# Fitting a minibinder to a bacterial MarR family regulator

The surface covered by the binder was largely helical, a stretch of nonpolar side chains bordered by charged ones. It belonged to a bacterial MarR family transcriptional regulator, and the binder was a 71-residue miniprotein that met it mainly through its first and third helices.

Target sequence: MPLMNSDRQQTLGFLVHAAGRLVRKSFERRADGLGLGMSSSQWRLLFWVAKEEGVTQARLAELLEIEPISVSRLIDRMVQNGWIERRSDATDRRVRVIFTTKKGRDAYAELKAVARQVSDEALDGLPEETRQALVKGLEALIENLSLCDGTNASGELPCGSGRATDAKNDTLESA

Starting binder: SSSSDRTSFRIFQIILILDFAYQIEQRKASGSSSEEELARRRRILRRLIELYREGDEDAFLEVLVQLSANQ

Predicted starting complex, target first:
Amino acid sequence: MPLMNSDRQQTLGFLVHAAGRLVRKSFERRADGLGLGMSSSQWRLLFWVAKEEGVTQARLAELLEIEPISVSRLIDRMVQNGWIERRSDATDRRVRVIFTTKKGRDAYAELKAVARQVSDEALDGLPEETRQALVKGLEALIENLSLCDGTNASGELPCGSGRATDAKNDTLESA
Amino acid sequence: SSSSDRTSFRIFQIILILDFAYQIEQRKASGSSSEEELARRRRILRRLIELYREGDEDAFLEVLVQLSANQ
Repeated sequence: MPLMNSDRQQTLGFLVHAAGRLVRKSFERRADGLGLGMSSSQWRLLFWVAKEEGVTQARLAELLEIEPISVSRLIDRMVQNGWIERRSDATDRRVRVIFTTKKGRDAYAELKAVARQVSDEALDGLPEETRQALVKGLEALIENLSLCDGTNASGELPCGSGRATDAKNDTLESA
Repeated sequence: SSSSDRTSFRIFQIILILDFAYQIEQRKASGSSSEEELARRRRILRRLIELYREGDEDAFLEVLVQLSANQ
């Protein structure tokens, strides 16, 4: 079936969606191309250890929202592969705490570099002024479409300006 | 300058935020997700926007990786 107004079906919504799919696929492909053999769960664990060096296994289970036996197995594999290491807590030697290794920190830095590489590839040939205009335009789109809370912008608490009152009461815990 | 790298990463984040928002609307329109699942995805969207505004690139990547694991 031909699209309505098929000659002009390069709508903004379609373009944003297509760009998002391509950017996500490029990120996934490049991350896989690092050849590090880490699953998404392993990357998430590495992130939390890097953020909170010396974190306990119990705390990691909470942060990852998985069962203690599952986090223990995940940690064992990551220690075996050299991404993280276990140590005894300084105040209670029965408590095992987790630290990143240099290998783990380097791997995480490579993942962050992938995100920048995807962006650089996607924006290749665009001058800085155009990139800044693109950011401003896309931020305005988020604001005008009320994507922050799924509500239309009101005169009381404008969405997306960065000057809005903290909407912390719309926490992820409430449904 | 260093602002160029930051701008590129911000565009990366915004594009992914908007793509995630469109996916939520597609799931709602198709009826392929329960109201509970839609609510969970909307909470994640709000979290991504918040992290973008705060400039917390590491936390943003963590959420992105989590989305890949959960499908």

All structures and binding effects described here were computed, not measured, and may be mistaken. Each round edited the current lead, the best design up to that point, and was judged against it.

## The polar borders of helices 1 and 3

In round 1, p.Phe9Trp + p.Glu62Gln left the binder's predicted hold on the target unchanged. Binder Phe9 had rested on target Ala115 and Arg116, whereas tryptophan kept only Ala115. Binder Glu62 had formed a salt bridge with target Arg44 and touched Phe47 and Trp48. Glutamine kept Phe47 and hydrogen-bonded to Tyr108 and the Arg44 backbone, perhaps offsetting the lost charge pair. Neither edit was kept.

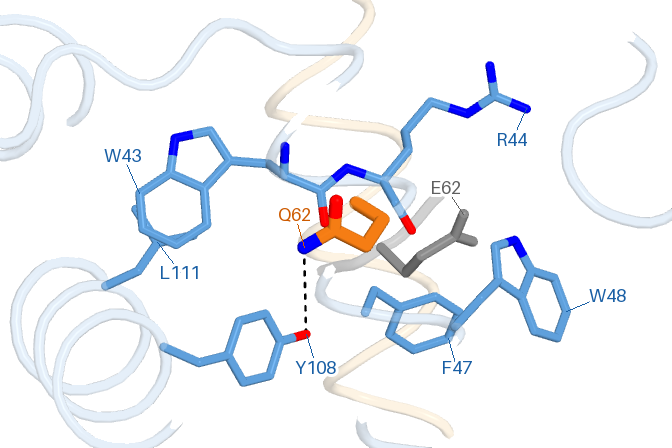
Binder p.Glu62Gln near target Arg44, Phe47, Trp48 and Tyr108, with the old side chain gray, the new one orange and target residues blue. The close-ups each come from a single predicted structure, whose polar contacts are dashed; the discussion ignores those that don't recur across predictions.

In round 2, p.Ser8Asn + p.Ser68Ala was predicted to raise affinity. Binder Ser8 had hydrogen-bonded to target Arg131 and, through a backbone bond, to Ser119. Asparagine, whose amide both donates and accepts hydrogen bonds, linked to Asp120 and Arg131 while lying against Ser119 and Leu123. Binder residue 68 only grazed the target before and after. The richer contacts suggested a role for Asn8, but neither edit was tested alone. Both entered the current lead.

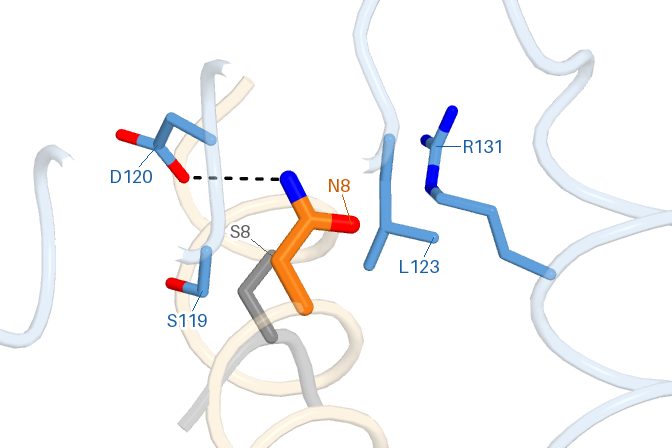
Binder p.Ser8Asn with target Ser119, Asp120, Leu123 and Arg131.

## Positions at the fringe

Round 3 built p.Ile44Val from the current lead, and the variant was modelled as neither stronger nor weaker. Ile44, in binder helix 2, had no lasting target contact. The smaller valine met Leu172 near the target's C-terminus, a peripheral contact that apparently added little. The edit was set aside.

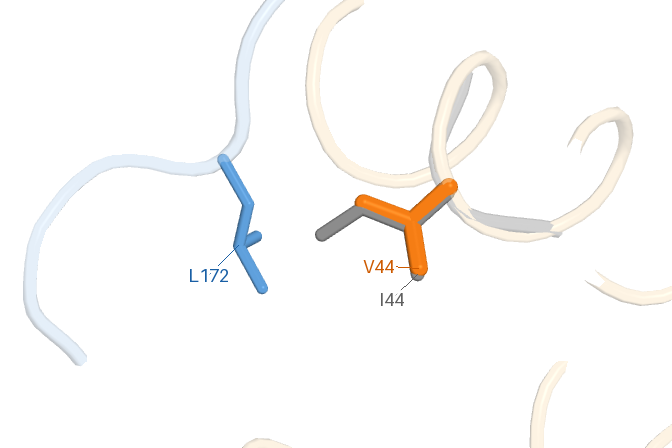
Binder p.Ile44Val with target Leu172.

After p.Ile17Leu in round 4, predicted binding remained comparable. Ile17, in binder helix 1, had just brushed target Ile142, and leucine made no persistent contact. The binder shifted, gaining some contacts and losing others without net benefit, so isoleucine stayed.

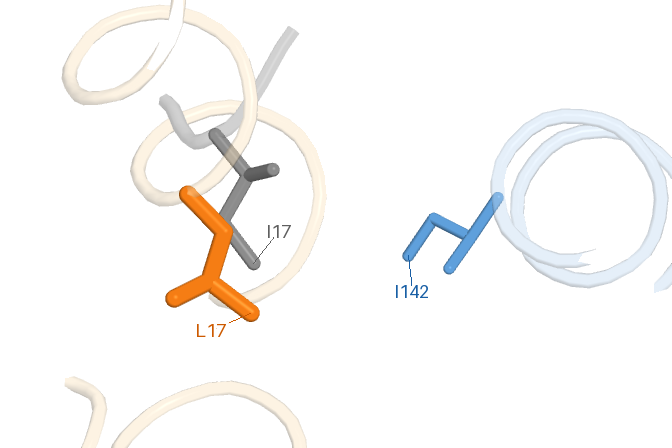
Binder p.Ile17Leu with target Ile142.

Carrying p.Ala69Arg in round 5, the binder was unchanged in computed binding. Both side chains, at the end of binder helix 3, lay against target Ser40. Arginine found no acidic partner, which probably left its extra length and charge unused. It was not retained.

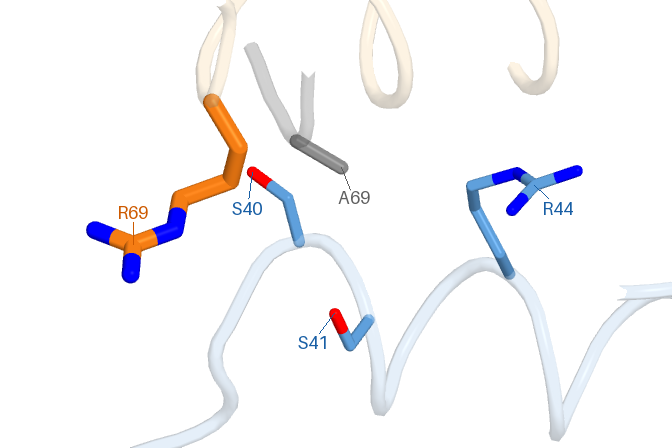
Binder p.Ala69Arg with target Ser40, Ser41 and Arg44.

## The target-facing sides of helices 2 and 3

Against the current lead, p.Ile49Lys + p.Val65Ser registered as far worse in predicted binding in round 6. Binder Ile49 had nestled against target Ile142, Leu147 and Cys148, and binder Val65 against Ser40 and Trp43. The variant could not be placed reliably on the target, so its contacts were unknown. Putting a charge in a greasy patch and trading valine for a small polar residue could each have been costly, but their effects could not be separated. Both were discarded.

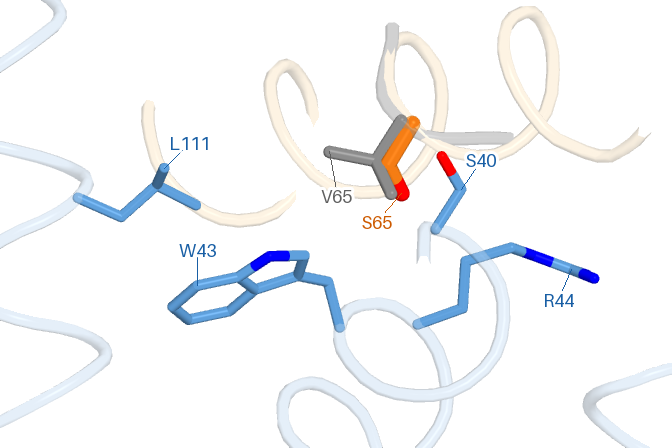
Binder p.Val65Ser with target Ser40, Trp43, Arg44 and Leu111.

In the p.Glu50Gln variant of round 7, the modelled grip on the target was unaltered. Although next to Ile49 in binder helix 2, neither glutamate nor glutamine engaged the target consistently. The charge seemed dispensable for binding, and the current lead stood.

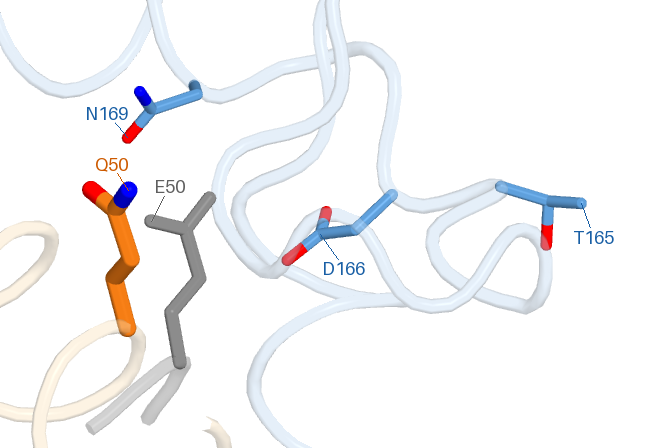
Binder p.Glu50Gln with target Thr165, Asp166 and Asn169.

## Along the face of helix 1

In round 8, p.Asn8Thr was not expected to alter affinity. Threonine preserved binder Asn8's packing on target Ser119 and Leu123 and its hydrogen bond to Arg131, but lacked the bond to Asp120. That bond therefore appeared inessential. Asparagine remained in place.

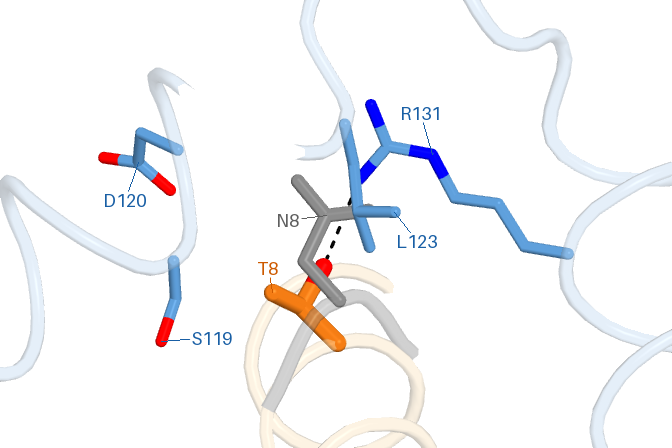
Binder p.Asn8Thr with target Ser119, Asp120, Leu123 and Arg131.

Round 9 made p.Phe12Met, which was predicted to be much the stronger binder. Binder Phe12 had contacted target Val23, Ala115, Val118 and Ser119. Methionine kept Val23 and Ser119 but exchanged the other two for Ala122 and Leu123. The binder also moved, bringing its Asp5 into a salt bridge with target Arg116 and its Leu16 against Gly20, while its Asn8 let go of Ser119 and Asp120. A slender, flexible side chain plausibly followed this nonpolar surface better than a rigid ring, letting the helix settle. This variant became the current lead.

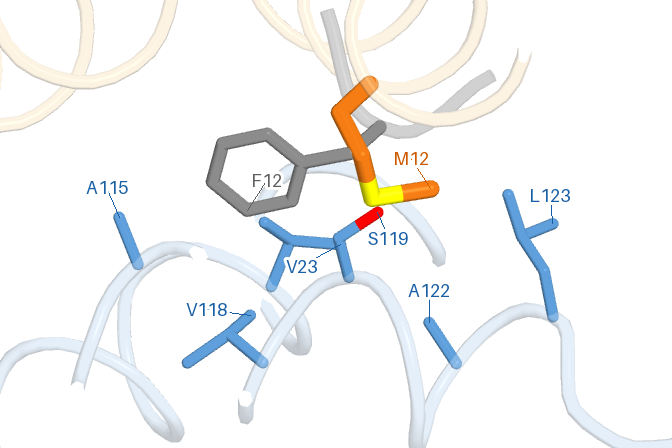
Binder p.Phe12Met with target Val23, Ala115, Val118, Ser119, Ala122 and Leu123.

With p.Leu16Phe in round 10, computed binding deteriorated. Binder Leu16 had fitted against target Gly20, Val23 and Arg24, but phenylalanine reached only Arg24. The binder shifted, and its Phe9 and Phe60 lost contacts, although some polar links formed elsewhere. Glycine lets a neighboring helix approach closely, and the ring was probably too bulky for that approach. Leucine was kept.

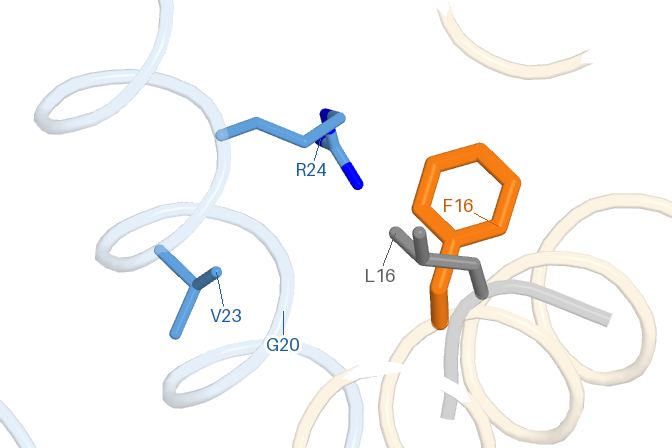
Binder p.Leu16Phe with target Gly20, Val23 and Arg24.

## Charges around the rim

Bearing p.Asn8Asp + p.Ala68Lys in round 11, the binder was unchanged in predicted affinity. At binder position 8, aspartate turned the hydrogen bond with target Arg131 into a salt bridge, but placed a negative charge near Asp120. Binder Lys68, where alanine had scarcely reached the target, paired with Asp32, hydrogen-bonded to Ser40 and touched Phe27. Repulsion, or the cost of stripping water from charged groups, may have cancelled these gains. Neither edit went forward.

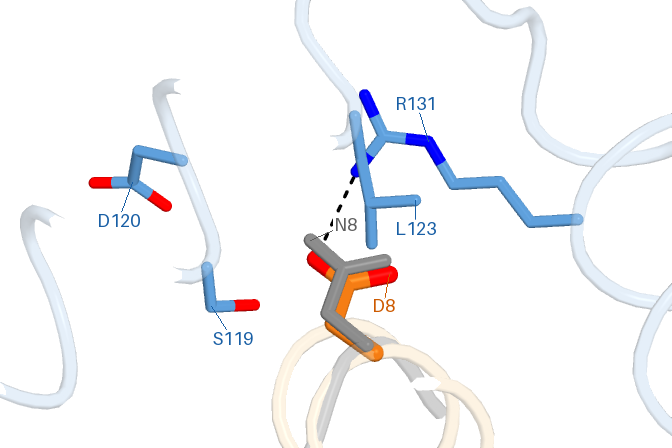
Binder p.Asn8Asp with target Ser119, Asp120, Leu123 and Arg131.

In round 12, the calculations rated p.Arg6Glu equivalent to the current lead. Neither residue, near the start of binder helix 1, held a stable target contact, which likely explained why even a charge reversal was tolerated. Arginine stayed.

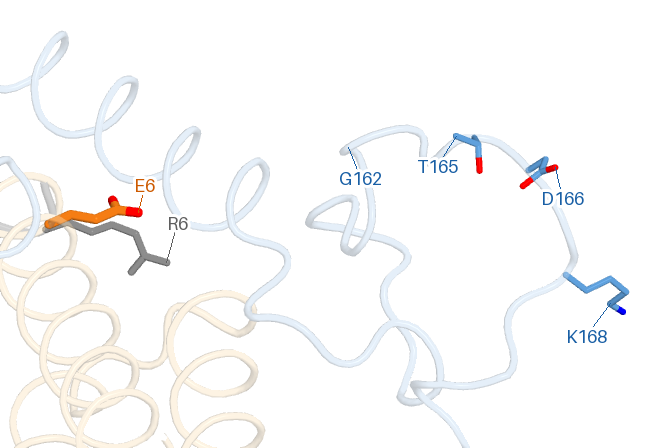
Binder p.Arg6Glu with target Gly162, Thr165, Asp166 and Lys168.

In the p.Glu62Ile variant of round 13, the binder's predicted hold was weaker. Glu62, in binder helix 3, had by then paired with target Lys51 and packed against Phe47 and Trp48. Isoleucine touched Arg44 and Phe47, but lost Trp48 and the salt bridge. Since glutamine had been tolerated alongside another edit in round 1, the site seemed to favor a polar tip, not necessarily a charge. The edit was dropped.

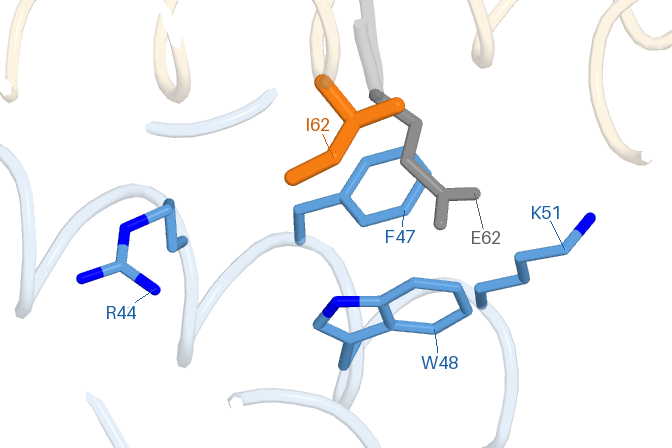
Binder p.Glu62Ile with target Arg44, Phe47, Trp48 and Lys51.

In round 14, p.Ser4Glu was computed to leave affinity much as it was. Binder Ser4 had hydrogen-bonded to target Arg131, and glutamate formed a salt bridge there instead. At the tip of helix 1, where water probably competed for both groups, one polar link seemed as good as the other. Serine was retained.

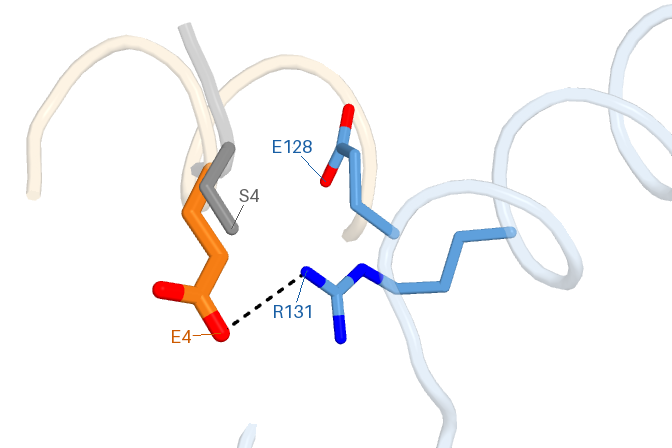
Binder p.Ser4Glu with target Glu128 and Arg131.

## The middle and end of helix 1

Round 15 introduced p.Ile14Leu, and the variant was modelled as the stronger binder. Binder Ile14 had touched target Leu138 and Ile142. Leucine kept both and added Val135 and Glu139, while binder Arg10 also came against Val135. Leucine branches farther from the backbone than isoleucine, which likely spread the same volume more effectively along this target helix. The edit joined the current lead.

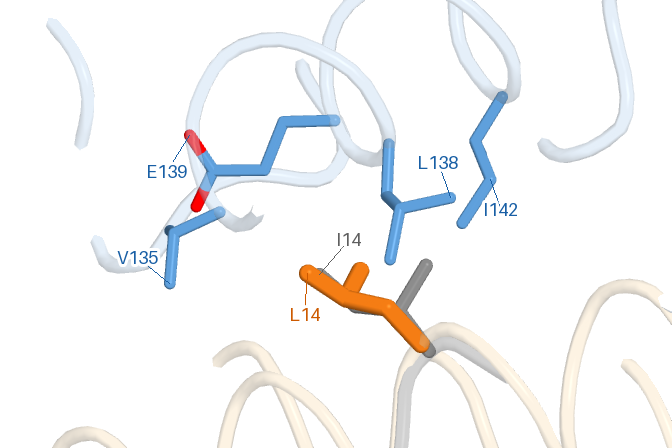
Binder p.Ile14Leu with target Val135, Leu138, Glu139 and Ile142.

Following p.Gln23Thr in round 16, predicted binding stayed comparable. Binder Gln23 had skimmed target His17 and Arg24, and the shorter threonine skimmed only His17. Such faint contacts apparently counted for little, and the edit was not adopted.

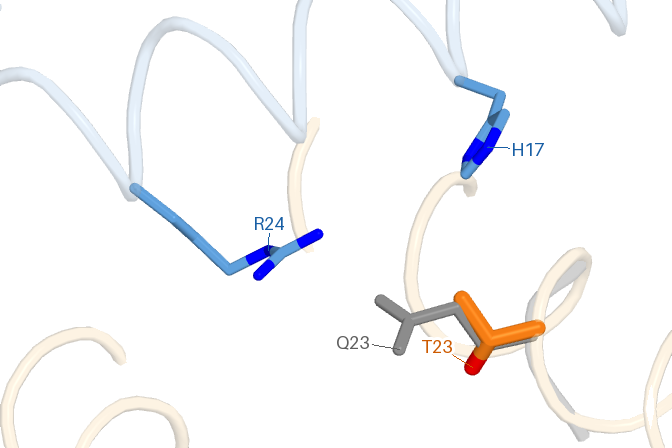
Binder p.Gln23Thr with target His17 and Arg24.

## What the target favored

The best design came from round 15 and carried p.Ser8Asn + p.Phe12Met + p.Ile14Leu + p.Ser68Ala. It had a confidently modelled interface and was predicted to bind far better than the starting binder.

Final binder: SSSSDRTNFRIMQLILILDFAYQIEQRKASGSSSEEELARRRRILRRLIELYREGDEDAFLEVLVQLAANQ

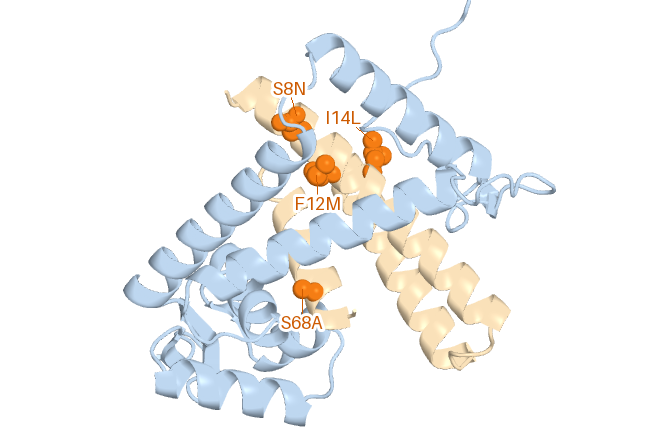
The final complex, with the target pale blue, the binder pale orange and side chains that differ from the start as orange spheres.

The predictions favored a closely fitting aliphatic face on binder helix 1: flexible methionine at 12 against target Val23, Ala122 and Leu123, leucine at 14 along Val135 to Ile142, and leucine at 16 over Gly20. Binder Ile11, Ile15, Leu18 and Leu61 extended the nonpolar interface, and Arg10 and Asp19 paired with target Glu139 and Arg24, although none of these was varied.

At the borders, the models favored a polar side chain at binder position 62, beside target Phe47, Trp48 and Lys51. They accepted several small polar residues at position 8, facing target Arg131. Added salt bridges at the rim brought no net predicted gain, and neither did edits at loosely engaged positions.

The predictions argued against phenylalanine at binder positions 12 and 16, against isoleucine at 62, and most strongly against making the nonpolar residues at 49 and 65 polar together.